# A nanobody against an eL8/eL30 family protein

A phenylalanine near the end of a helix marks this site, beside a helical stretch that mixes small, nonpolar and positively charged side chains. The target is a ribosomal protein eL8/eL30/eS12/Gadd45 domain-containing protein from Oscillospiraceae, and the binder is a nanobody (VHH). All structures here are computed models, and the binding outcomes are predictions drawn from them, not measurements.

Target sequence: MRFMMRWKRLCRSLPVSRRDQIMPDAAENRLTASLTMCRKAGKLLLGFDAVKDAVGQGNVKCILLASDVSPKTEKEIRFYAEQVPVRKLPLSMDTLKQFFRKRTAVFGICEDGFAAKLLTLVPESTE

Starting nanobody: QVQLVESGGGLVRTGGSLRLSCAASGSISRIYLTKWYRQAPGLQREWIATIIGYESKTYASSVEGRFTGSRENEETVYLYLNNLEPEDTAVYYCEVFDVDNEEWYWGQGTQVTVSS

The two are predicted to dock like this:
């Protein structure tokens, strides 16, 4: 909510045509800032194997998947996740690569505070 | 209240170079994440570079090898534009995340025009 409210105020101060052309993606900004801060704190895991191993050690608080994760990878990570929450981000691997260099569909969050924030930002789908 | 300013644009000939800066003022105290975009007339915004801290940099394939980003300090980030071509003509924007305020800031842009 804080990012959305601040973003809306910033957008209102810009010319309408400029807002339409240059408006940043509020959802992307909230998610990528949270993930980047999580990595800065040393609490972000990138990649299927790193996340799977850490889940086995009880160190992962939630798992996030890129929007374009393969069905095979998603099925496999959900199998290993057991009771760890799994969410699909509205961000592709290409978008996420802009921040992390590594092209991966699987992210692990290893700290309760970051996990709680991210789970709020990416609620579980009711498929 | 956001005081983020892009500067360093201008008119330059093909093959020339420019240094863009993205500078914070006012309440912005510690830039950590900077995204550079550009928008040419009639085209959609194009992501061109992301700079995280002092070491991590990623670039769009269209500019990799020609553009280099760097963080000068906690309030200023540069984007070096080398070997410029007419298709690089655009308004260049930076968007920054301040870790102390936990807020994003967006500038008004700086024009780069590359003549043939």
């Amino acid at each position: 909510m804080r990012f959305m409210m601040r973003w809306k105020r910033l957008c209102r101060s810009l010319p309408v045509s400029r807002r339409d052309q240059i408006m940043p993606d509020a959802a992307e900004n909230r998610l990528t800032a949270s993930l980047t801060m999580c990595r800065k704190a040393g609490k972000l895991l990138l990649g299927f194997d790193a996340v799977k191993d850490a889940v086995g050690q009880g160190n992962v608080k939630c798992i996030l998947l890129a929007s374009d994760v393969s069905p095979k990878t998603e099925k496999e990570i959900r199998f290993y996740a057991e009771q760890v929450p799994v969410r699909k981000l509205p961000l592709s691997m290409d978008t996420l690569k802009q921040f992390f260099r590594k092209r991966t569909a699987v992210f692990g969050i290893c700290e309760d505070g970051f996990a709680a924030k991210l789970l709020t930002l990416v609620p579980e789908s009711t498929e | 209240q956001v005081q983020l300013v892009e500067s360093g644009g201008g008119l330059v000939r093909t093959g020339g170079s420019l240094r863009l800066s993205c500078a914070a003022s006012g309440s912005i105290s510690r830039i950590y994440l900077t995204k550079w975009y550009r928008q040419a007339p009639g085209l959609q915004r194009e992501w061109i570079a992301t700079i995280i801290g002092y070491e991590s940099k990623t670039y769009a394939s269209s500019v990799e090898g020609r553009f280099t980003g760097s963080r000068e300090n906690e309030e200023t980030v540069y984007l070096y534009l080398n070997n410029l071509e007419p298709e690089d003509t655009a308004v260049y924007y930076c968007e920054v995340f301040d870790v102390d305020n936990e807020e994003w800031y967006w500038g008004q842009g700086t024009q780069v025009t590359v003549s043939s």

Numbering runs sequentially along each chain, without an antibody scheme. Each variant is compared with the reference, the best design up to that point.

## W104S

In CDR3, W104 rests against target N29 and A33 and hydrogen-bonds to the N29 backbone. What happens when it becomes serine?

Result: Predicted affinity increases greatly, and this variant becomes the reference. S104 touches target A26 and hydrogen-bonds to N29. The pose shifts: binder Y32 gains hydrogen bonds to target T36 and the M37 backbone, though it leaves K40. Removing the bulky ring probably lets the nanobody settle more favorably along the helix.

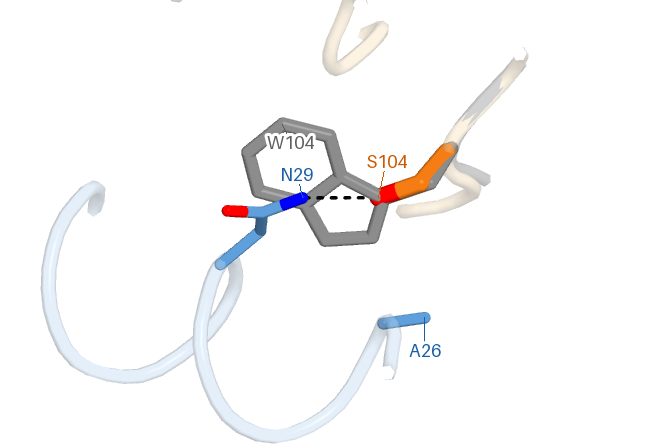
W104S near target A26 and N29, with the old binder laid onto the new pose; close-ups show the old side chain gray, the new one orange and target residues blue. Dashes in these pictures mark polar contacts in a single prediction; only those that persist from model to model count as bonds in the text.

## I52Y

I52, in CDR2, lies against target T36 and F99, the phenylalanine that marks the site. How does tyrosine fare there?

Result: The variant ranks far lower and is dropped. The model cannot place it reliably, so its contacts are unknown. A space that suits isoleucine may be too tight for an aromatic ring.

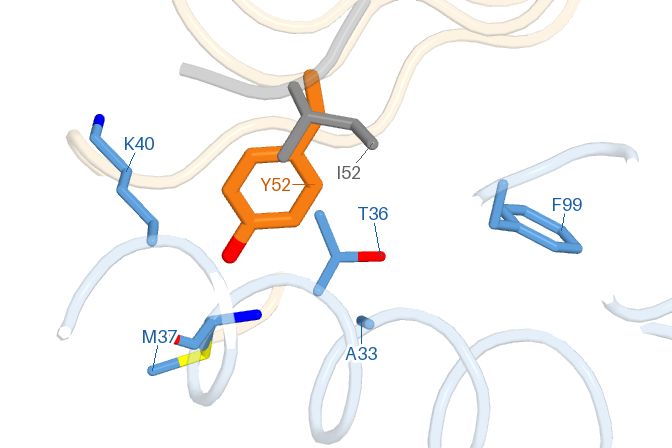
I52Y with target A33, T36, M37, K40 and F99.

## Y32E

Y32, in CDR1, covers target A33, T36 and M37, hydrogen-bonding to T36 and the M37 backbone. What does glutamate do in its place?

Result: This substitution is predicted to weaken binding sharply, and the reference stands. No dependable pose emerges. With its present neighbors, glutamate may be unable to make up for the ring's packing.

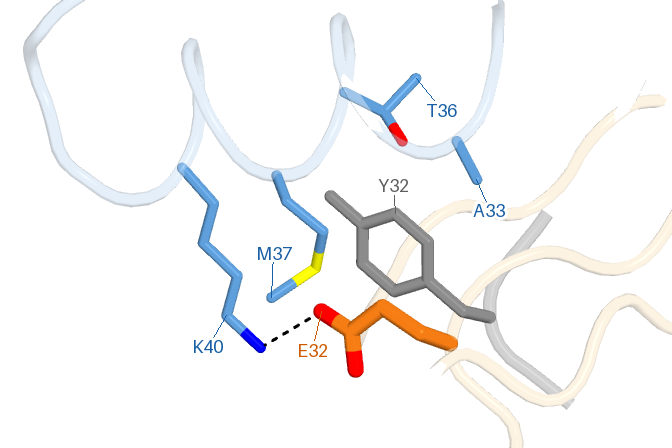
Y32E with target A33, T36, M37 and K40.

## T58H and S104P

T58, in CDR2, touches target Q98 and hydrogen-bonds to its backbone, while binder S104 meets target A26 and N29. What follows from histidine at 58 and proline at 104?

Result: Predicted affinity decreases steeply, the pose is uncertain, and neither substitution is kept. Both remove a small hydroxyl side chain from a hydrogen-bonding position, and proline also constrains the backbone. Either or both could be responsible.

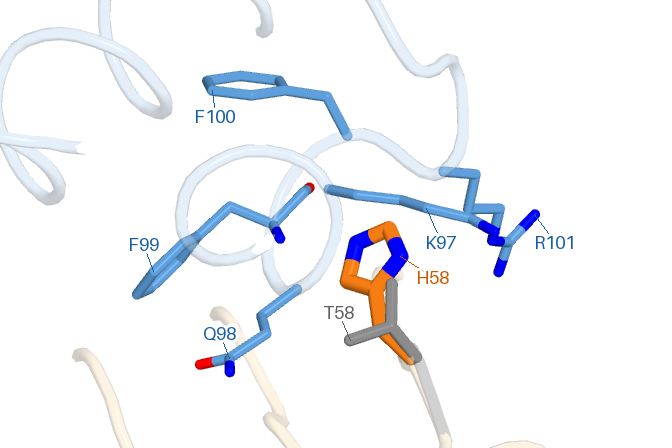
T58H laid onto the earlier design's pose, with target K97, Q98, F99, F100 and R101.

## F97Y

The ring of F97, in CDR3, sits against target N29, R30 and A33. What is the effect of adding a hydroxyl to make tyrosine?

Result: The variant ranks about level with the reference, so F97 stays. Y97 touches the same residues, suggesting that the shared ring does the work. In the shifted pose binder E55 forms a salt bridge with target K40, without evident net benefit.

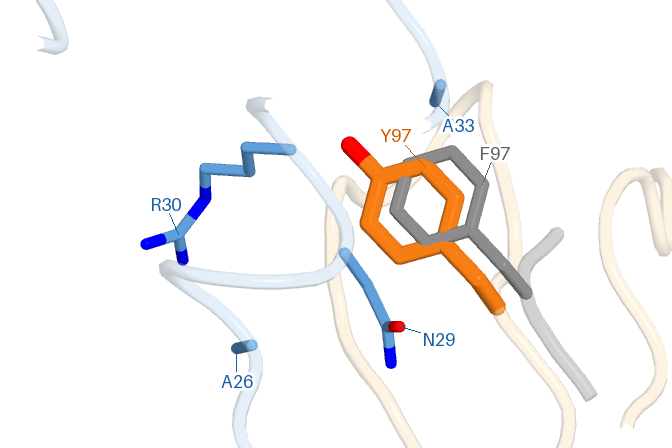
F97Y with target A26, N29, R30 and A33.

## Y32W and E95R

Binder Y32 lies along target A33, T36 and M37, and E95, in CDR3, hydrogen-bonds to target N29. How do tryptophan at 32 and arginine at 95 fare together?

Result: The pair ranks far lower and is discarded, with no trustworthy model of the complex. One substitution enlarges a ring and the other reverses a charge, but this variant cannot separate their effects.

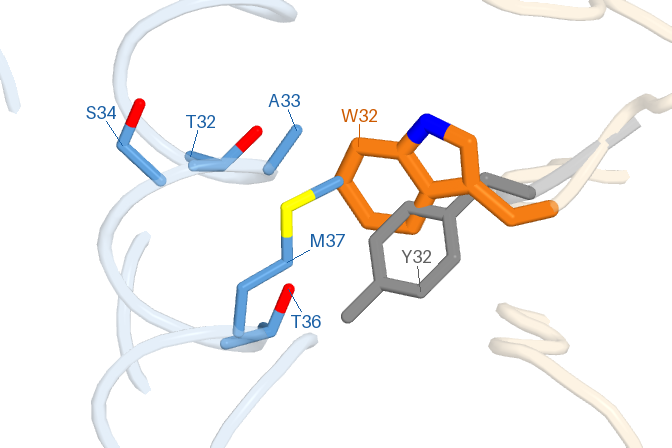
Y32W laid onto the earlier design's pose, with target T32, A33, S34, T36 and M37.

## L33W

L33, in CDR1, makes nonpolar contact with target A33 and F99. What changes with tryptophan?

Result: Predicted affinity is essentially unchanged, and the reference keeps L33. W33 stays against target F99 and reaches N29 in place of A33. As the pose moves, binder K35 gains a hydrogen bond to target Q98, while binder S104 loses touch with A26. Gains and losses may simply cancel.

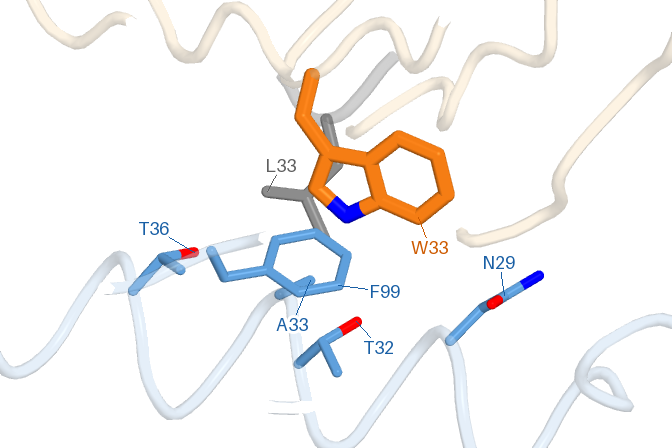
L33W with target N29, T32, A33, T36 and F99.

## I52W

Binder I52 still contacts target T36 and F99. What does tryptophan do here?

Result: Binding is predicted to weaken greatly, so I52 remains. The pose is again unresolved. Tyrosine and tryptophan differ in polarity but are both bulky, which points to limited room as the likely cause.

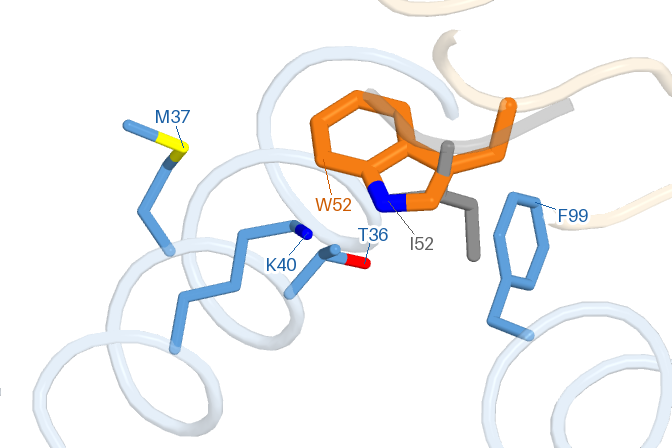
I52W with target T36, M37, K40 and F99.

## E95R

Binder E95 accepts a hydrogen bond from target N29. What happens when arginine is the only substitution?

Result: Predicted affinity decreases sharply, no reliable pose is found, and E95 stays. Arginine's side chain is longer, positive and unable to accept that bond, any of which may matter. E95R is enough to account for the earlier paired result, leaving the effect of Y32W unknown.

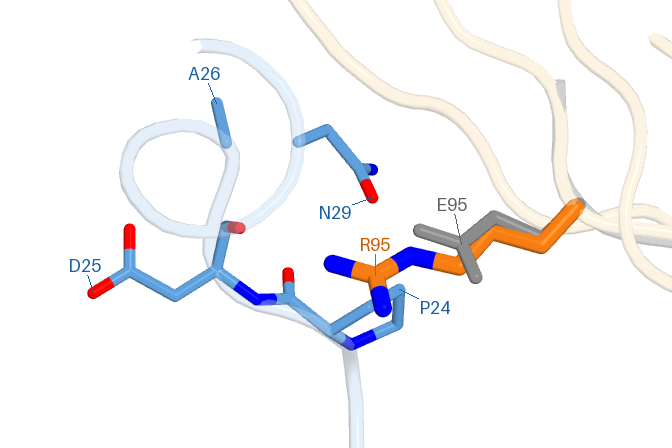
E95R laid onto the earlier design's pose, with target P24, D25, A26 and N29.

## L33W and E102W

Binder L33 touches target A33 and F99. E102, in CDR3, forms a salt bridge with target K117, leans on R30 and hydrogen-bonds to it through its own backbone. How does tryptophan at both positions compare?

Result: The variant ranks higher and becomes the reference, carrying both substitutions along with W104S. W33 again meets target N29 and F99. W102 keeps the backbone bond and, in place of the salt bridge, spreads over target R30, A33, M37 and K117. The pose shifts, and binder V99 loses contact with M37.

Since L33W alone is neutral, E102W appears to make the difference, at least alongside W33. Its broad ring plausibly suits methionine and the hydrocarbon stems of arginine and lysine.

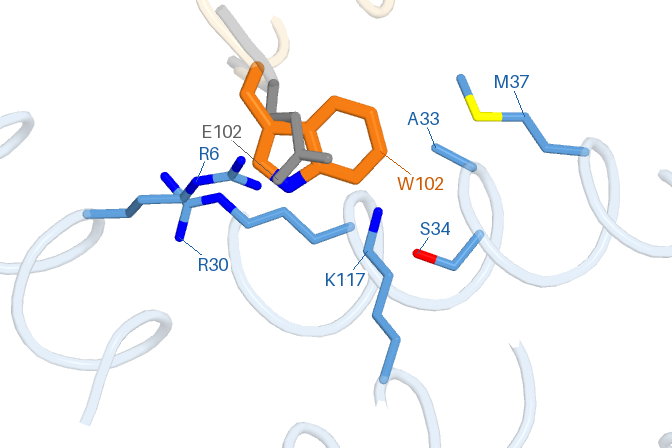
E102W, with the old binder laid onto the new pose, near target R6, R30, A33, S34, M37 and K117.

## S104N

Binder S104 now touches target N29 and hydrogen-bonds to it. What does asparagine do in that position?

Result: It ranks far lower, and serine is retained. The pose shifts, but N104 makes the same kinds of contact with N29, so the contacts do not explain the drop. Together with the tryptophan result, it suggests a preference for a very small side chain.

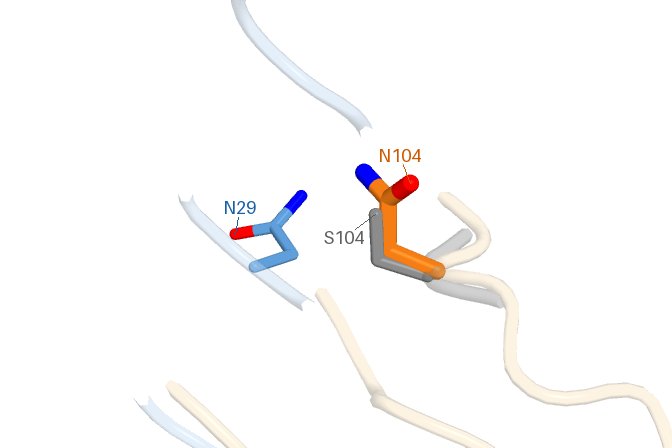
S104N with target N29.

## Y32E with W33 and W102

Binder Y32 still covers target A33, T36 and M37, with hydrogen bonds to T36 and the M37 backbone. How does glutamate fare now that the reference carries W33 and W102?

Result: This time Y32E is predicted to strengthen binding, and it joins the reference. E32 preserves tyrosine's contacts and adds a salt bridge to target K40. In the adjusted pose, binder W33 also hydrogen-bonds to target T32. One or both tryptophans may supply the support that lets glutamate exploit the nearby positive charge.

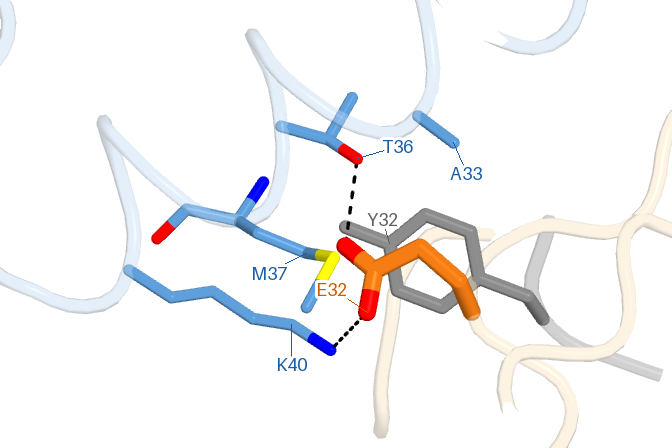
Y32E with target A33, T36, M37 and K40.

## F97L

Binder F97 continues to rest on target N29, R30 and A33. What follows when leucine replaces the ring?

Result: Predicted affinity decreases markedly, and F97 is kept. L97 reaches N29 and A33 but not R30. The pose shifts, breaking the hydrogen bonds from binder E95 to target N29 and from the binder's W102 backbone to target R30. Given that tyrosine is tolerated, an aromatic ring here probably helps hold CDR3 in position.

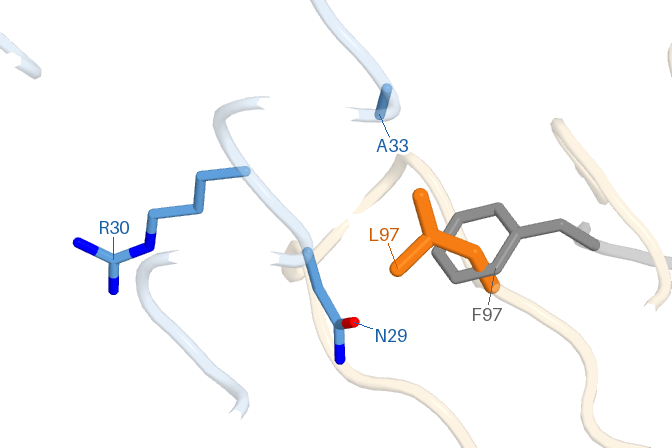
F97L with target N29, R30 and A33.

## I52V and K57Y

In CDR2, I52 contacts target T36 and F99, and the backbone of K57 hydrogen-bonds to target R101. What do valine at 52 and tyrosine at 57 change?

Result: The ranking hardly moves, and the reference is unchanged. V52 keeps T36 but loses F99, Y57 only grazes R101, and binder T50 gains contact with target Q98 as the pose shifts. Position 52 seems to accept shrinking more readily than enlargement, although the substitutions could be offsetting each other.

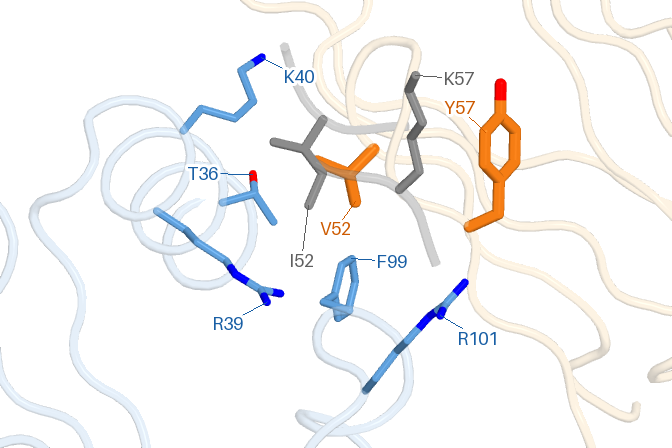
I52V and K57Y with target T36, R39, K40, F99 and R101.

## W102E

Binder W102 lies across target R30, M37 and K117, its backbone hydrogen-bonded to R30. What happens when the original glutamate returns?

Result: Predicted affinity stays about the same, so the reference retains W102. E102 loses M37 but keeps the R30 contacts and restores the salt bridge to K117. With E32 present, charge pairing appears to serve about as well as the ring. This variant also differs from the first Y32E variant only by L33W, which implicates W33 in making E32 favorable.

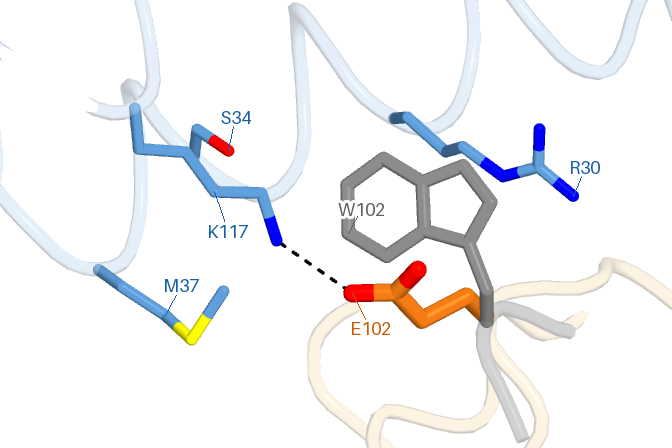
W102E with target R30, S34, M37 and K117.

## The overall best design

The best design combines Y32E, L33W, E102W and W104S. It ranks far higher than the starting nanobody, and its interface is modeled with confidence.

Final nanobody: QVQLVESGGGLVRTGGSLRLSCAASGSISRIEWTKWYRQAPGLQREWIATIIGYESKTYASSVEGRFTGSRENEETVYLYLNNLEPEDTAVYYCEVFDVDNWESYWGQGTQVTVSS

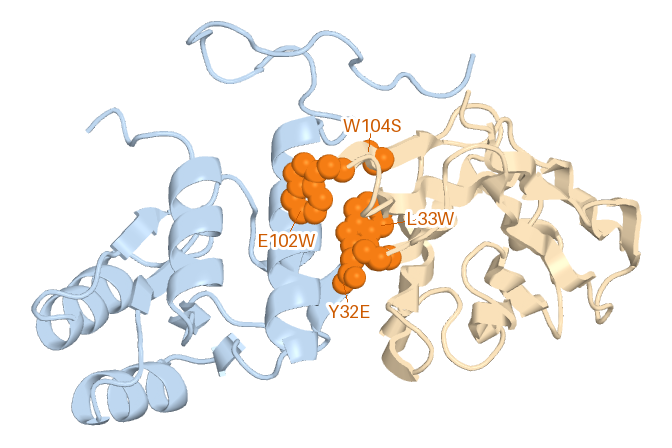
The final complex, with the target pale blue, the binder pale orange and side chains that differ from the start as orange spheres.

## What this target wants from a binder

Around target N29, R30 and A33, the predictions favor a small serine at binder position 104, glutamate at 95 and an aromatic ring at 97, either phenylalanine or tyrosine. At 102, facing target R30 and K117, tryptophan and glutamate do similarly well once E32 is present.

Toward target T36, M37 and K40, they favor glutamate at binder position 32, provided tryptophan sits at 33. Target F99 is met by that tryptophan and by a compact aliphatic side chain at 52. Binder K35, T50, K57 and T58 add modeled hydrogen bonds to target Q98 and R101, though none is tested alone.

The predictions argue against bulky aromatics at binder position 52, arginine at 95, leucine at 97, tryptophan or asparagine at 104, the T58H and S104P pair, and E32 next to the original L33.